Shaping a nanobody against a Rhodospirillales response regulator

The target was a two-component system response regulator from Rhodospirillales, possibly a single domain of it: MAKTILVIEHNKLHLKLFNDILQANSFNTVLTSDERKAIELAKAHYPDLIIMGIRMPSLSDLDTTKLIKSEDDLKEIPIIAVTALTMKDDERNICDSGCDAYIKKPISVVPFIKTIQDFLR

The starting binder was a nanobody of 119 residues: QVQLVESGGGLVQAGGSLRLSCAASGSTVSDNSMGWYRQAPGKQRELVAAISRRGTLDYADSVKGRFTISRDNAKNTVYLQMNSLKPGDTAVYYCNLKRESGGVVVIYWGQGTQVTVSS

Predicted complex (target, then binder):
């Protein structure tokens, strides 16, 4: 049974890129460019993994990650944060969000897919 | 599989000291960034102390001069020496390990150890 990945990414070109990569690797996807819909979509679809695009220094994206991890029925879903890290404190803020892994943009396809597969085993 | 096991927590009077230990397996403390975090009831988990692969140290302002992070590569263990403890240091303390490969950082957490500081 194919795994479902929820992707939150505000840059629509990056969202399309992530979707194309995931679809090519036989994942089902649920997509949004609006982090405010993340919890709604997670509860509607109960994805096997969440990819969270983080705009630094956006507090809304980080707070959304924290909120997902605080929900009893969602907190076990792995969250991989994807972001352009531009300042020293960016890494601290991402780690504090409760994400399970983070990836620096620009992504490399092979490590990106490998990491997803490792979390879904 | 990476596992982290914290120990050394307990009940201590204000002004006292504790040493927390984090024993790692499935990965090495010398090859990775290691950290201690804490979470008090009703609060968000916050960084306490971190040590990078290269030995660079980072401390929360609230613990500078009182807490020291160190590692023992031979025992594959990271320590947090906590001196001059205050009731505000009461929390569950978590160890983490950040493994970086191919532009990806995976974060592993221990189960935590309770520290309670009585006034």
């Amino acid at each position: 049974m194919a795994k479902t990945i929820l992707v939150i990414e505000h840059n629509k070109l990056h969202l399309k890129l992530f979707n194309d990569i995931l679809q090519a690797n036989s994942f089902n996807t649920v997509l949004t460019s609006d982090e405010r819909k993340a919890i709604e979509l997670a509860k509607a679809h109960y994805p096997d993994l969440i990819i969270m695009g983080i705009r630094m220094p956006s507090l809304s994206d980080l707070d959304t990650t924290k909120l997902i991890k605080s929900e009893d029925d969602l907190k076990e879903i792995p969250i991989i944060a994807v972001t352009a890290l531009t300042m020293k404190d960016d890494e601290r803020n991402i780690c504090d969000s409760g994400c399970d892994a983070y990836i620096k943009k620009p992504i490399s396809v092979v490590p990106f897919i490998k990491t997803i597969q490792d979390f879904l085993r | 599989q990476v596992q982290l096991v914290e120990s050394g927590g307990g009940l201590v009077q204000a002004g006292g000291s504790l040493r927390l230990s984090c024993a790692a397996s499935g990965s090495t403390v010398s090859d990775n960034s290691m950290g201690w975090y804490r979470q008090a009831p009703g609060k968000q988990r916050e960084l306490v102390a971190a040590i990078s692969r290269r030995g660079t140290l980072d401390y929360a302002d609230s613990v500078k001069g009182r807490f020291t992070i160190s590692r023992d590569n031979a025992k594959n263990t990271v320590y947090l020496q906590m001196n001059s403890l205050k009731p505000g240091d009461t929390a569950v303390y978590y160890c983490n390990l950040k493994r970086e490969s191919g532009g990806v950082v995976v974060i592993y957490w221990g189960q935590g150890t309770q520290v309670t500081v009585s006034s």

Residues are numbered sequentially along each chain, not by an antibody scheme. The site centred on a target strand, Ala101 to Lys104, flanked by loops and by helices bearing Arg92, Cys95, Pro111 and Thr115. The binder's CDR3 ran alongside it, with Gly103, Val105 and Ile107 making backbone hydrogen bonds to target Lys104, Tyr102 and Asp100, respectively. All structures were computed, and every effect came from comparing predicted complexes, not from measurement. Each round changed the parent sequence, meaning the best design up to that point.

Following Gly102Ala, the complex showed essentially unchanged predicted binding. This CDR3 glycine had only grazed target Pro111, and the added methyl group rested against it. So small a contact apparently counted for little, and glycine stayed.

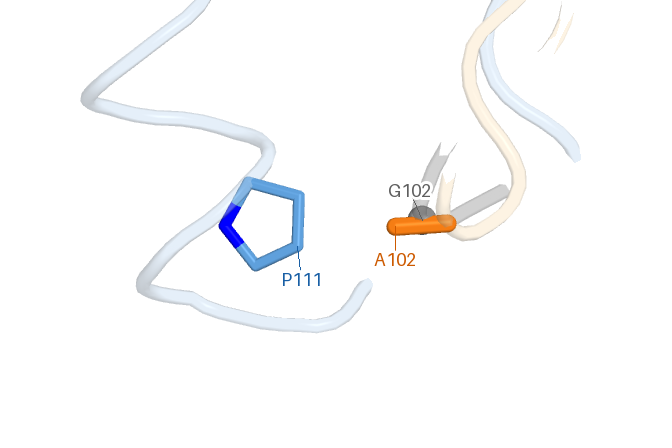
Gly102Ala beside target Pro111, with the old side chain in gray, the new one in orange and target residues in blue. The close-ups each come from a single predicted structure, whose polar contacts are dashed; only those that persist from model to model count as bonds in the text.

Asp58Trp/Val104Met/Ile107Glu yielded a far looser predicted binder, with no reliable placement on the target. Binder Val104 had lain against target Ile103, Pro111 and Thr115, and binder Ile107 against Cys95 and Tyr102, while Asp58 in CDR2 had merely brushed target Arg92. Disturbing both hydrophobic contacts was a plausible cause, though the three changes could not be separated. The set was discarded.

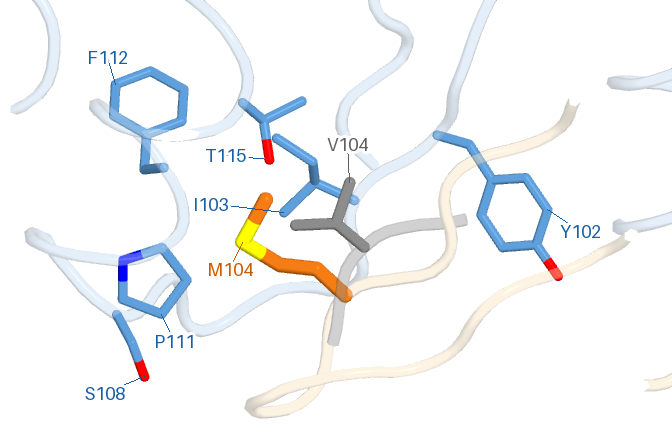
Val104Met among target Ile103, Pro111 and Thr115.

The outcome of Val105Ile for modelled engagement of the target was a loss. Isoleucine kept valine's backbone hydrogen bond and packing with target Tyr102, and binder Trp109 even gained contact with target Cys95. The contacts did not explain the result, and valine was retained.

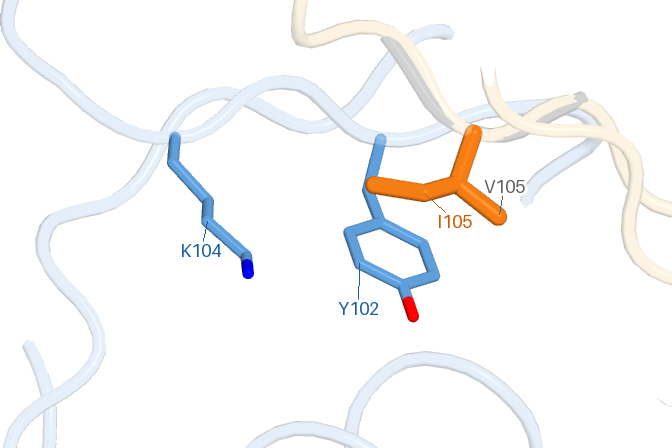
Val105Ile beside target Tyr102 and Lys104.

Predicted binding under Asp58Lys/Gly102Phe/Val104Leu was severely impaired, and the complex could not be modelled with confidence. Lysine put a positive charge near target Arg92, while the two larger CDR3 side chains may have crowded target Pro111. Any of these could have been responsible, and none was kept.

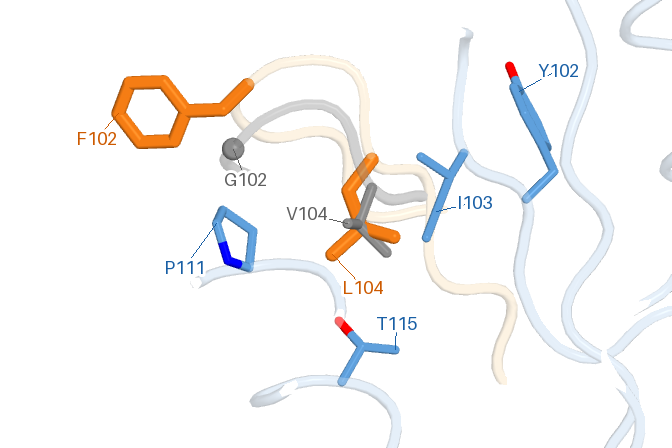
Val104Leu and Gly102Phe near target Ile103, Pro111 and Thr115.

The computed effect of Val104Asp on binding was strongly unfavorable. No dependable arrangement remained where valine had nestled among target Ile103, Pro111 and Thr115. Aspartate is close to valine in size, so the likely problem was the cost of stripping water from a charge on a largely nonpolar patch. Valine stayed.

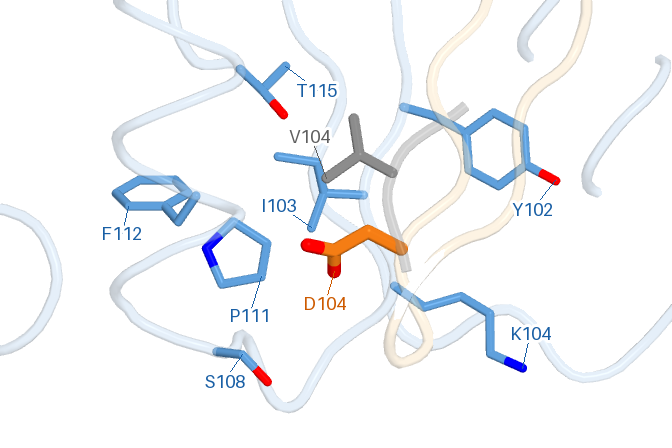
Val104Asp among target Ile103, Pro111 and Thr115.

Following Gly103Gln, the complex showed improved predicted binding. Glycine had offered only its backbone hydrogen bond to target Lys104. Glutamine kept that bond, packed against target Ile103 and Ile107, and hydrogen bonded to the backbone of target Lys104, Pro106 and Ser108, as well as to the serine side chain. Its amide can both donate and accept hydrogen bonds, which probably suited this loop and outweighed the lost contact between binder Val104 and target Pro111. This design became the parent sequence.

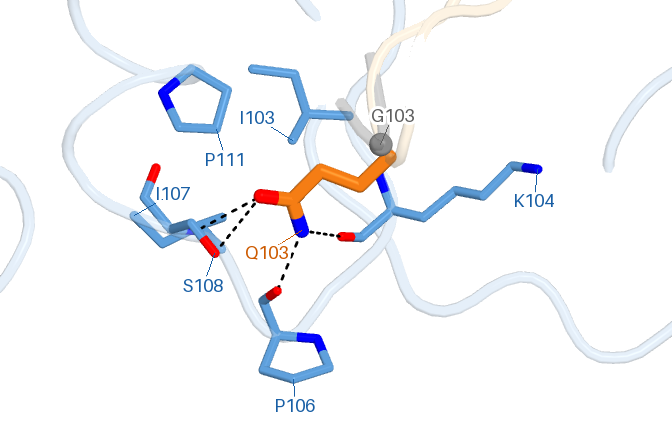
Gly103Gln with target Ile103, Lys104, Pro106, Ile107 and Ser108.

Gln103Gly/Val105Ile/Ile107Thr yielded a much looser predicted binder, whose position on the target was uncertain. The set removed the glutamine's hydrogen bond network, repeated an isoleucine that had been unfavorable alone, and put a smaller, more polar residue where target Cys95 and Tyr102 had been covered. The costs may have added up, and the parent sequence stood.

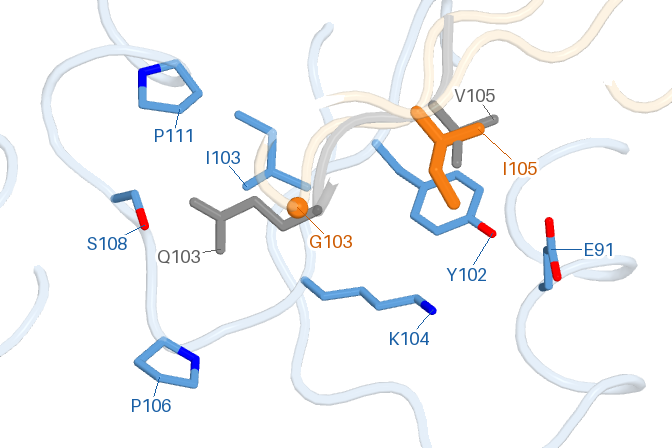
Gln103Gly and Val105Ile near target Tyr102, Lys104, Pro106 and Ser108.

The outcome of Lys98Pro/Glu100Asp/Val106Ile for modelled engagement was an improvement. In CDR3, proline kept lysine's contact with target Cys95 and added Glu91, and aspartate preserved the salt bridge to target Lys104. Isoleucine settled against target Phe119, which valine had scarcely reached in the parent sequence. Binder Tyr37 and Ile107 also gained packing on target Asp96 and Ala101, respectively, and binder Gly102 gained a backbone hydrogen bond to target Lys104. No single change could be credited, and all three were carried forward.

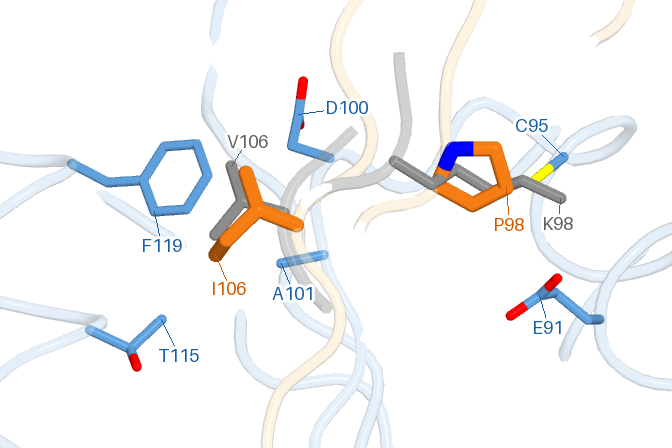
Val106Ile and Lys98Pro with target Glu91, Cys95 and Phe119.

Predicted binding under Pro98Arg/Gly102Leu/Val104Met was badly impaired, leaving no trustworthy complex. Longer side chains replaced the proline against target Glu91 and Cys95, the glycine bonded to target Lys104, and the valine against target Ile103 and Thr115. Crowding was a possible reason, but the larger residues at binder position 104 had always come with other changes. The set was dropped.

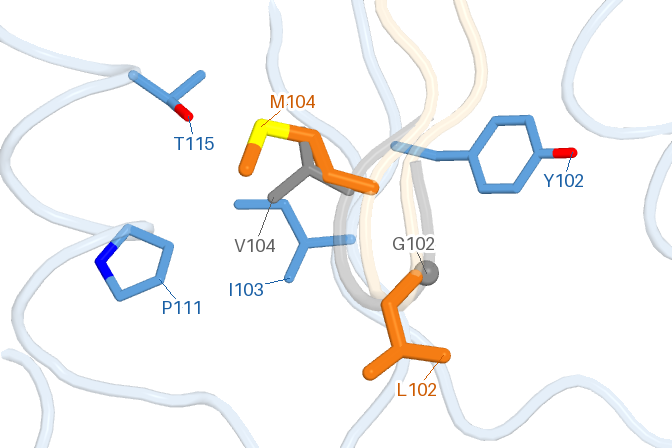
Val104Met and Gly102Leu near target Ile103, Pro111 and Thr115.

The computed effect of Ile107Phe on binding was favorable. Isoleucine had touched target Cys95, Asp100 and Ala101. Phenylalanine kept these contacts and the backbone bond to Asp100, and extended to target Glu91, Ile94, Cys99 and Tyr102. Binder Pro98 lost its packing, while binder Trp109 met target Cys95. The broad ring seemed to fill a largely hydrophobic hollow between helix and strand more completely, and it joined the parent sequence.

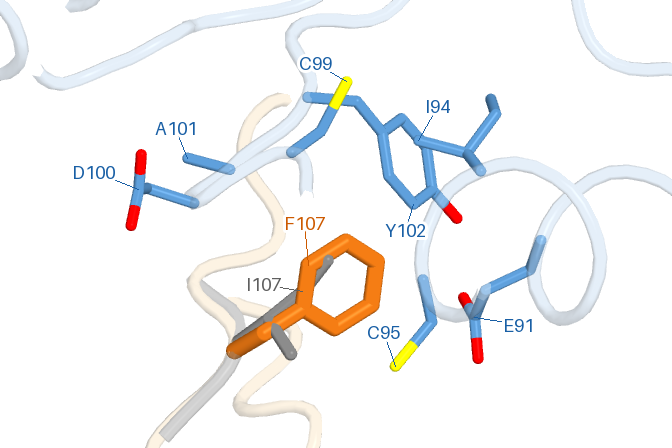
Ile107Phe among target Ile94, Cys95, Cys99, Ala101 and Tyr102.

Following Asp58Leu/Val105Ile/Ile106Asp, the complex showed greatly impaired predicted binding and no well-defined arrangement. Binder Asp58 had by now formed a salt bridge with target Arg92, which leucine could not make. The new aspartate replaced a residue lying loosely beside target Asp100, Ala101 and Phe119, inviting repulsion or burial of a charge. With Val105Ile also present, the cause remained unassigned, and the set was rejected.

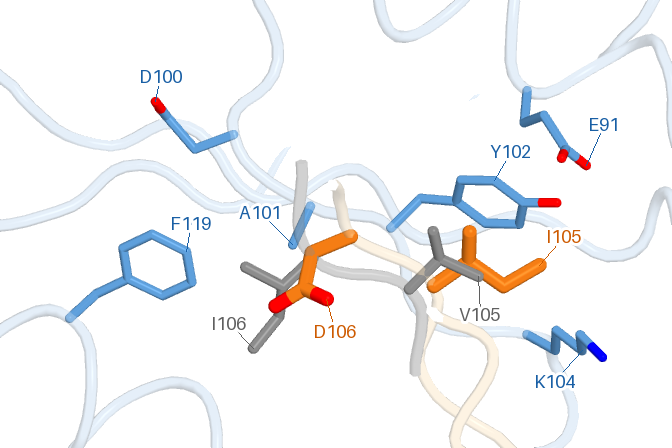
Val105Ile and Ile106Asp near target Asp100, Tyr102 and Phe119.

Asp100Glu yielded a binder predicted to be about equivalent to the parent sequence. Either acid formed the salt bridge with target Lys104, suggesting that its length mattered little. Binder Gln103 gained contact with target Pro111, while binder Gly102 lost its bond to target Lys104. Aspartate remained.

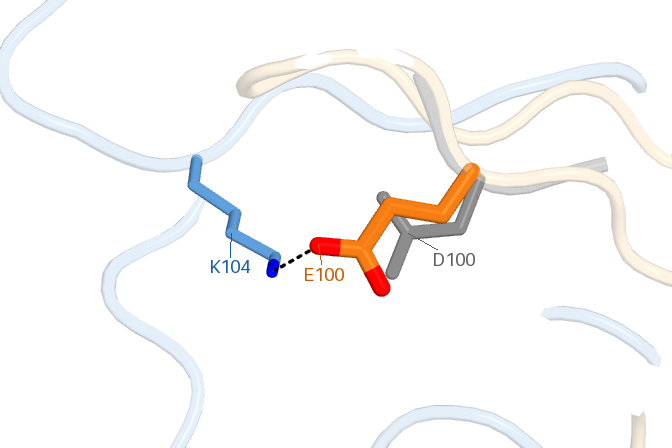
Asp100Glu beside target Lys104.

The outcome of Ser33Tyr/Asp100Glu/Ile106Val for modelled engagement was a loss. In CDR1, tyrosine hydrogen bonded to target Arg92, where serine had made no lasting contact. Glutamate kept the salt bridge, and valine rested on target Ala101. Since Asp100Glu had been neutral alone, suspicion fell on the other two changes, although the contacts revealed no clear defect. The set was not adopted.

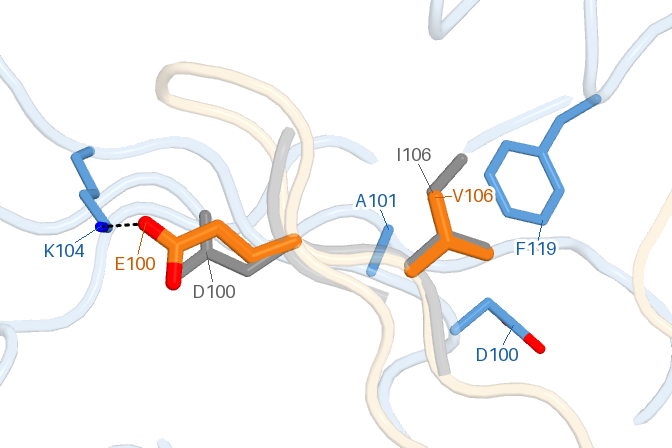
Ile106Val and Asp100Glu with target Ala101, Lys104 and Phe119.

Predicted binding under Asp100Glu/Gln103Gly/Phe107Ile was sharply impaired. Glycine lost the glutamine's hydrogen bonds, isoleucine retained contact only with target Cys95 and Asp100, and glutamate no longer bridged to target Lys104. New contacts from binder Ser33 and Pro98 evidently did not compensate. The result agreed with the earlier separate gains from glutamine and phenylalanine, and the parent sequence stood.

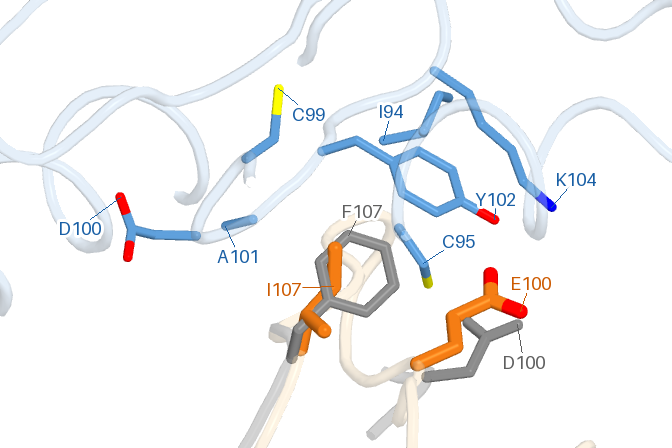
Phe107Ile and Asp100Glu with target Cys95, Asp100, Tyr102 and Lys104.

The computed effect of Ser33Tyr/Pro98Phe/Asp100Glu on binding was favorable. Proline had come to do little more than skim target Glu91, whereas phenylalanine lay across target Glu91, Arg92 and Cys95, taking over the Glu91 contact from binder Phe107. Tyrosine again bonded to target Arg92, and binder Arg53 gained a salt bridge with target Glu91. Glutamate held target Lys104 despite approaching the like charge of Glu91. The ring at position 98 was a plausible contributor, but it was never tested alone. All three changes entered the parent sequence.

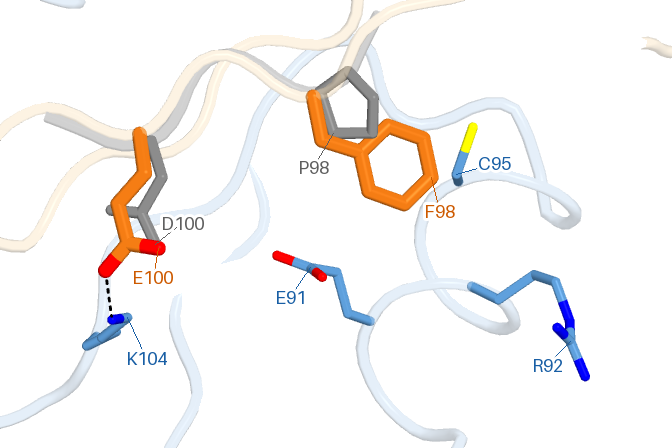
Pro98Phe and Asp100Glu with target Glu91, Arg92, Cys95 and Lys104.

Following Phe107Glu, the complex showed drastically impaired predicted binding and could not be reliably positioned. The ring had covered target Ile94, Cys95, Cys99, Ala101 and Tyr102. Glutamate probably forfeited that packing while bringing a negative charge near target Glu91 and Asp100. Phenylalanine was kept.

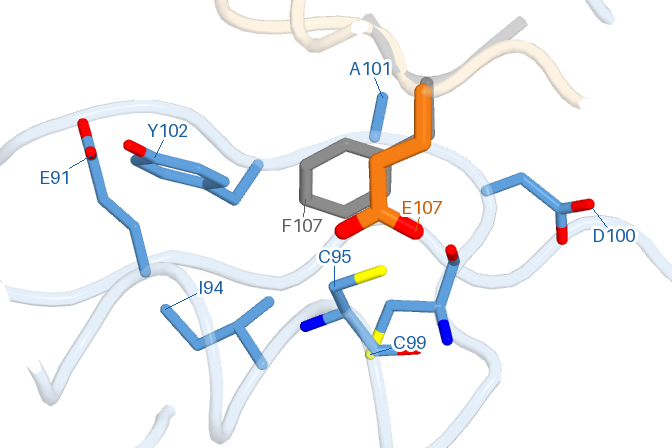
Phe107Glu among target Glu91, Ile94, Cys95, Asp100 and Tyr102.

Val105Ala yielded a far looser predicted binder. Alanine still packed against and hydrogen bonded to target Tyr102, and binder Tyr33 gained packing on target Arg92, but binder Glu100 lost its salt bridge to target Lys104. Valine favors an extended backbone more than alanine does and may have steadied CDR3. Since the equally strand-favoring isoleucine had also fared worse, exact size probably mattered too. Valine stayed.

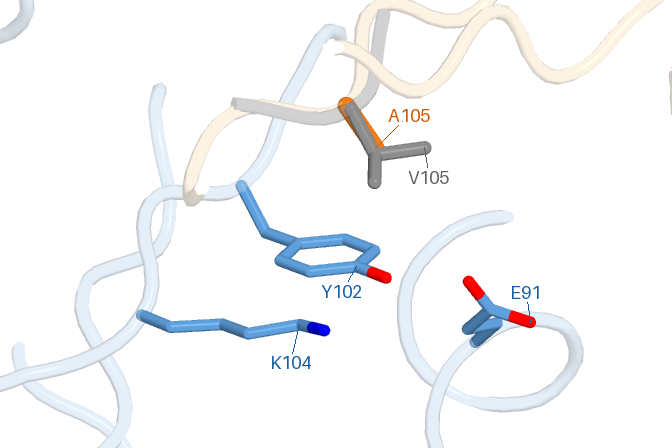
Val105Ala near target Tyr102 and Lys104.

The best design overall carried Ser33Tyr/Lys98Phe/Gly103Gln/Val106Ile/Ile107Phe relative to the start, with position 100 back at glutamate. It had a confidently modelled interface and was predicted to bind far better than the starting nanobody: QVQLVESGGGLVQAGGSLRLSCAASGSTVSDNYMGWYRQAPGKQRELVAAISRRGTLDYADSVKGRFTISRDNAKNTVYLQMNSLKPGDTAVYYCNLFRESGQVVIFYWGQGTQVTVSS

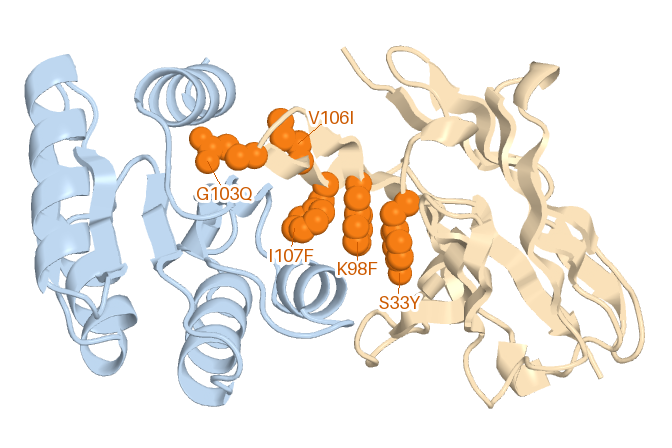
The whole final complex, with the target in pale blue, the binder in pale orange and side chains that differ from the start as orange spheres.

For this target, the predictions favored a CDR3 paired backbone to backbone with the stretch from Asp100 to Lys104. The clearest gains came from glutamine at binder position 103, bonding to the target's Pro106 to Ser108 loop, and phenylalanine at binder position 107, covering target Ile94, Cys95 and Tyr102. Between them, valine was preferred at binder positions 104 and 105, and either acid at position 100 could pair with target Lys104. Binder Phe98, Ile106 and Tyr33 had support only in combination, while binder Arg53 and Asp58 complemented the charges of target Glu91 and Arg92. The predictions argued against acids at binder positions 104 and 107, resizing Val105 and removing the side chain of Gln103, and more tentatively against bulky residues at binder positions 102 and 104.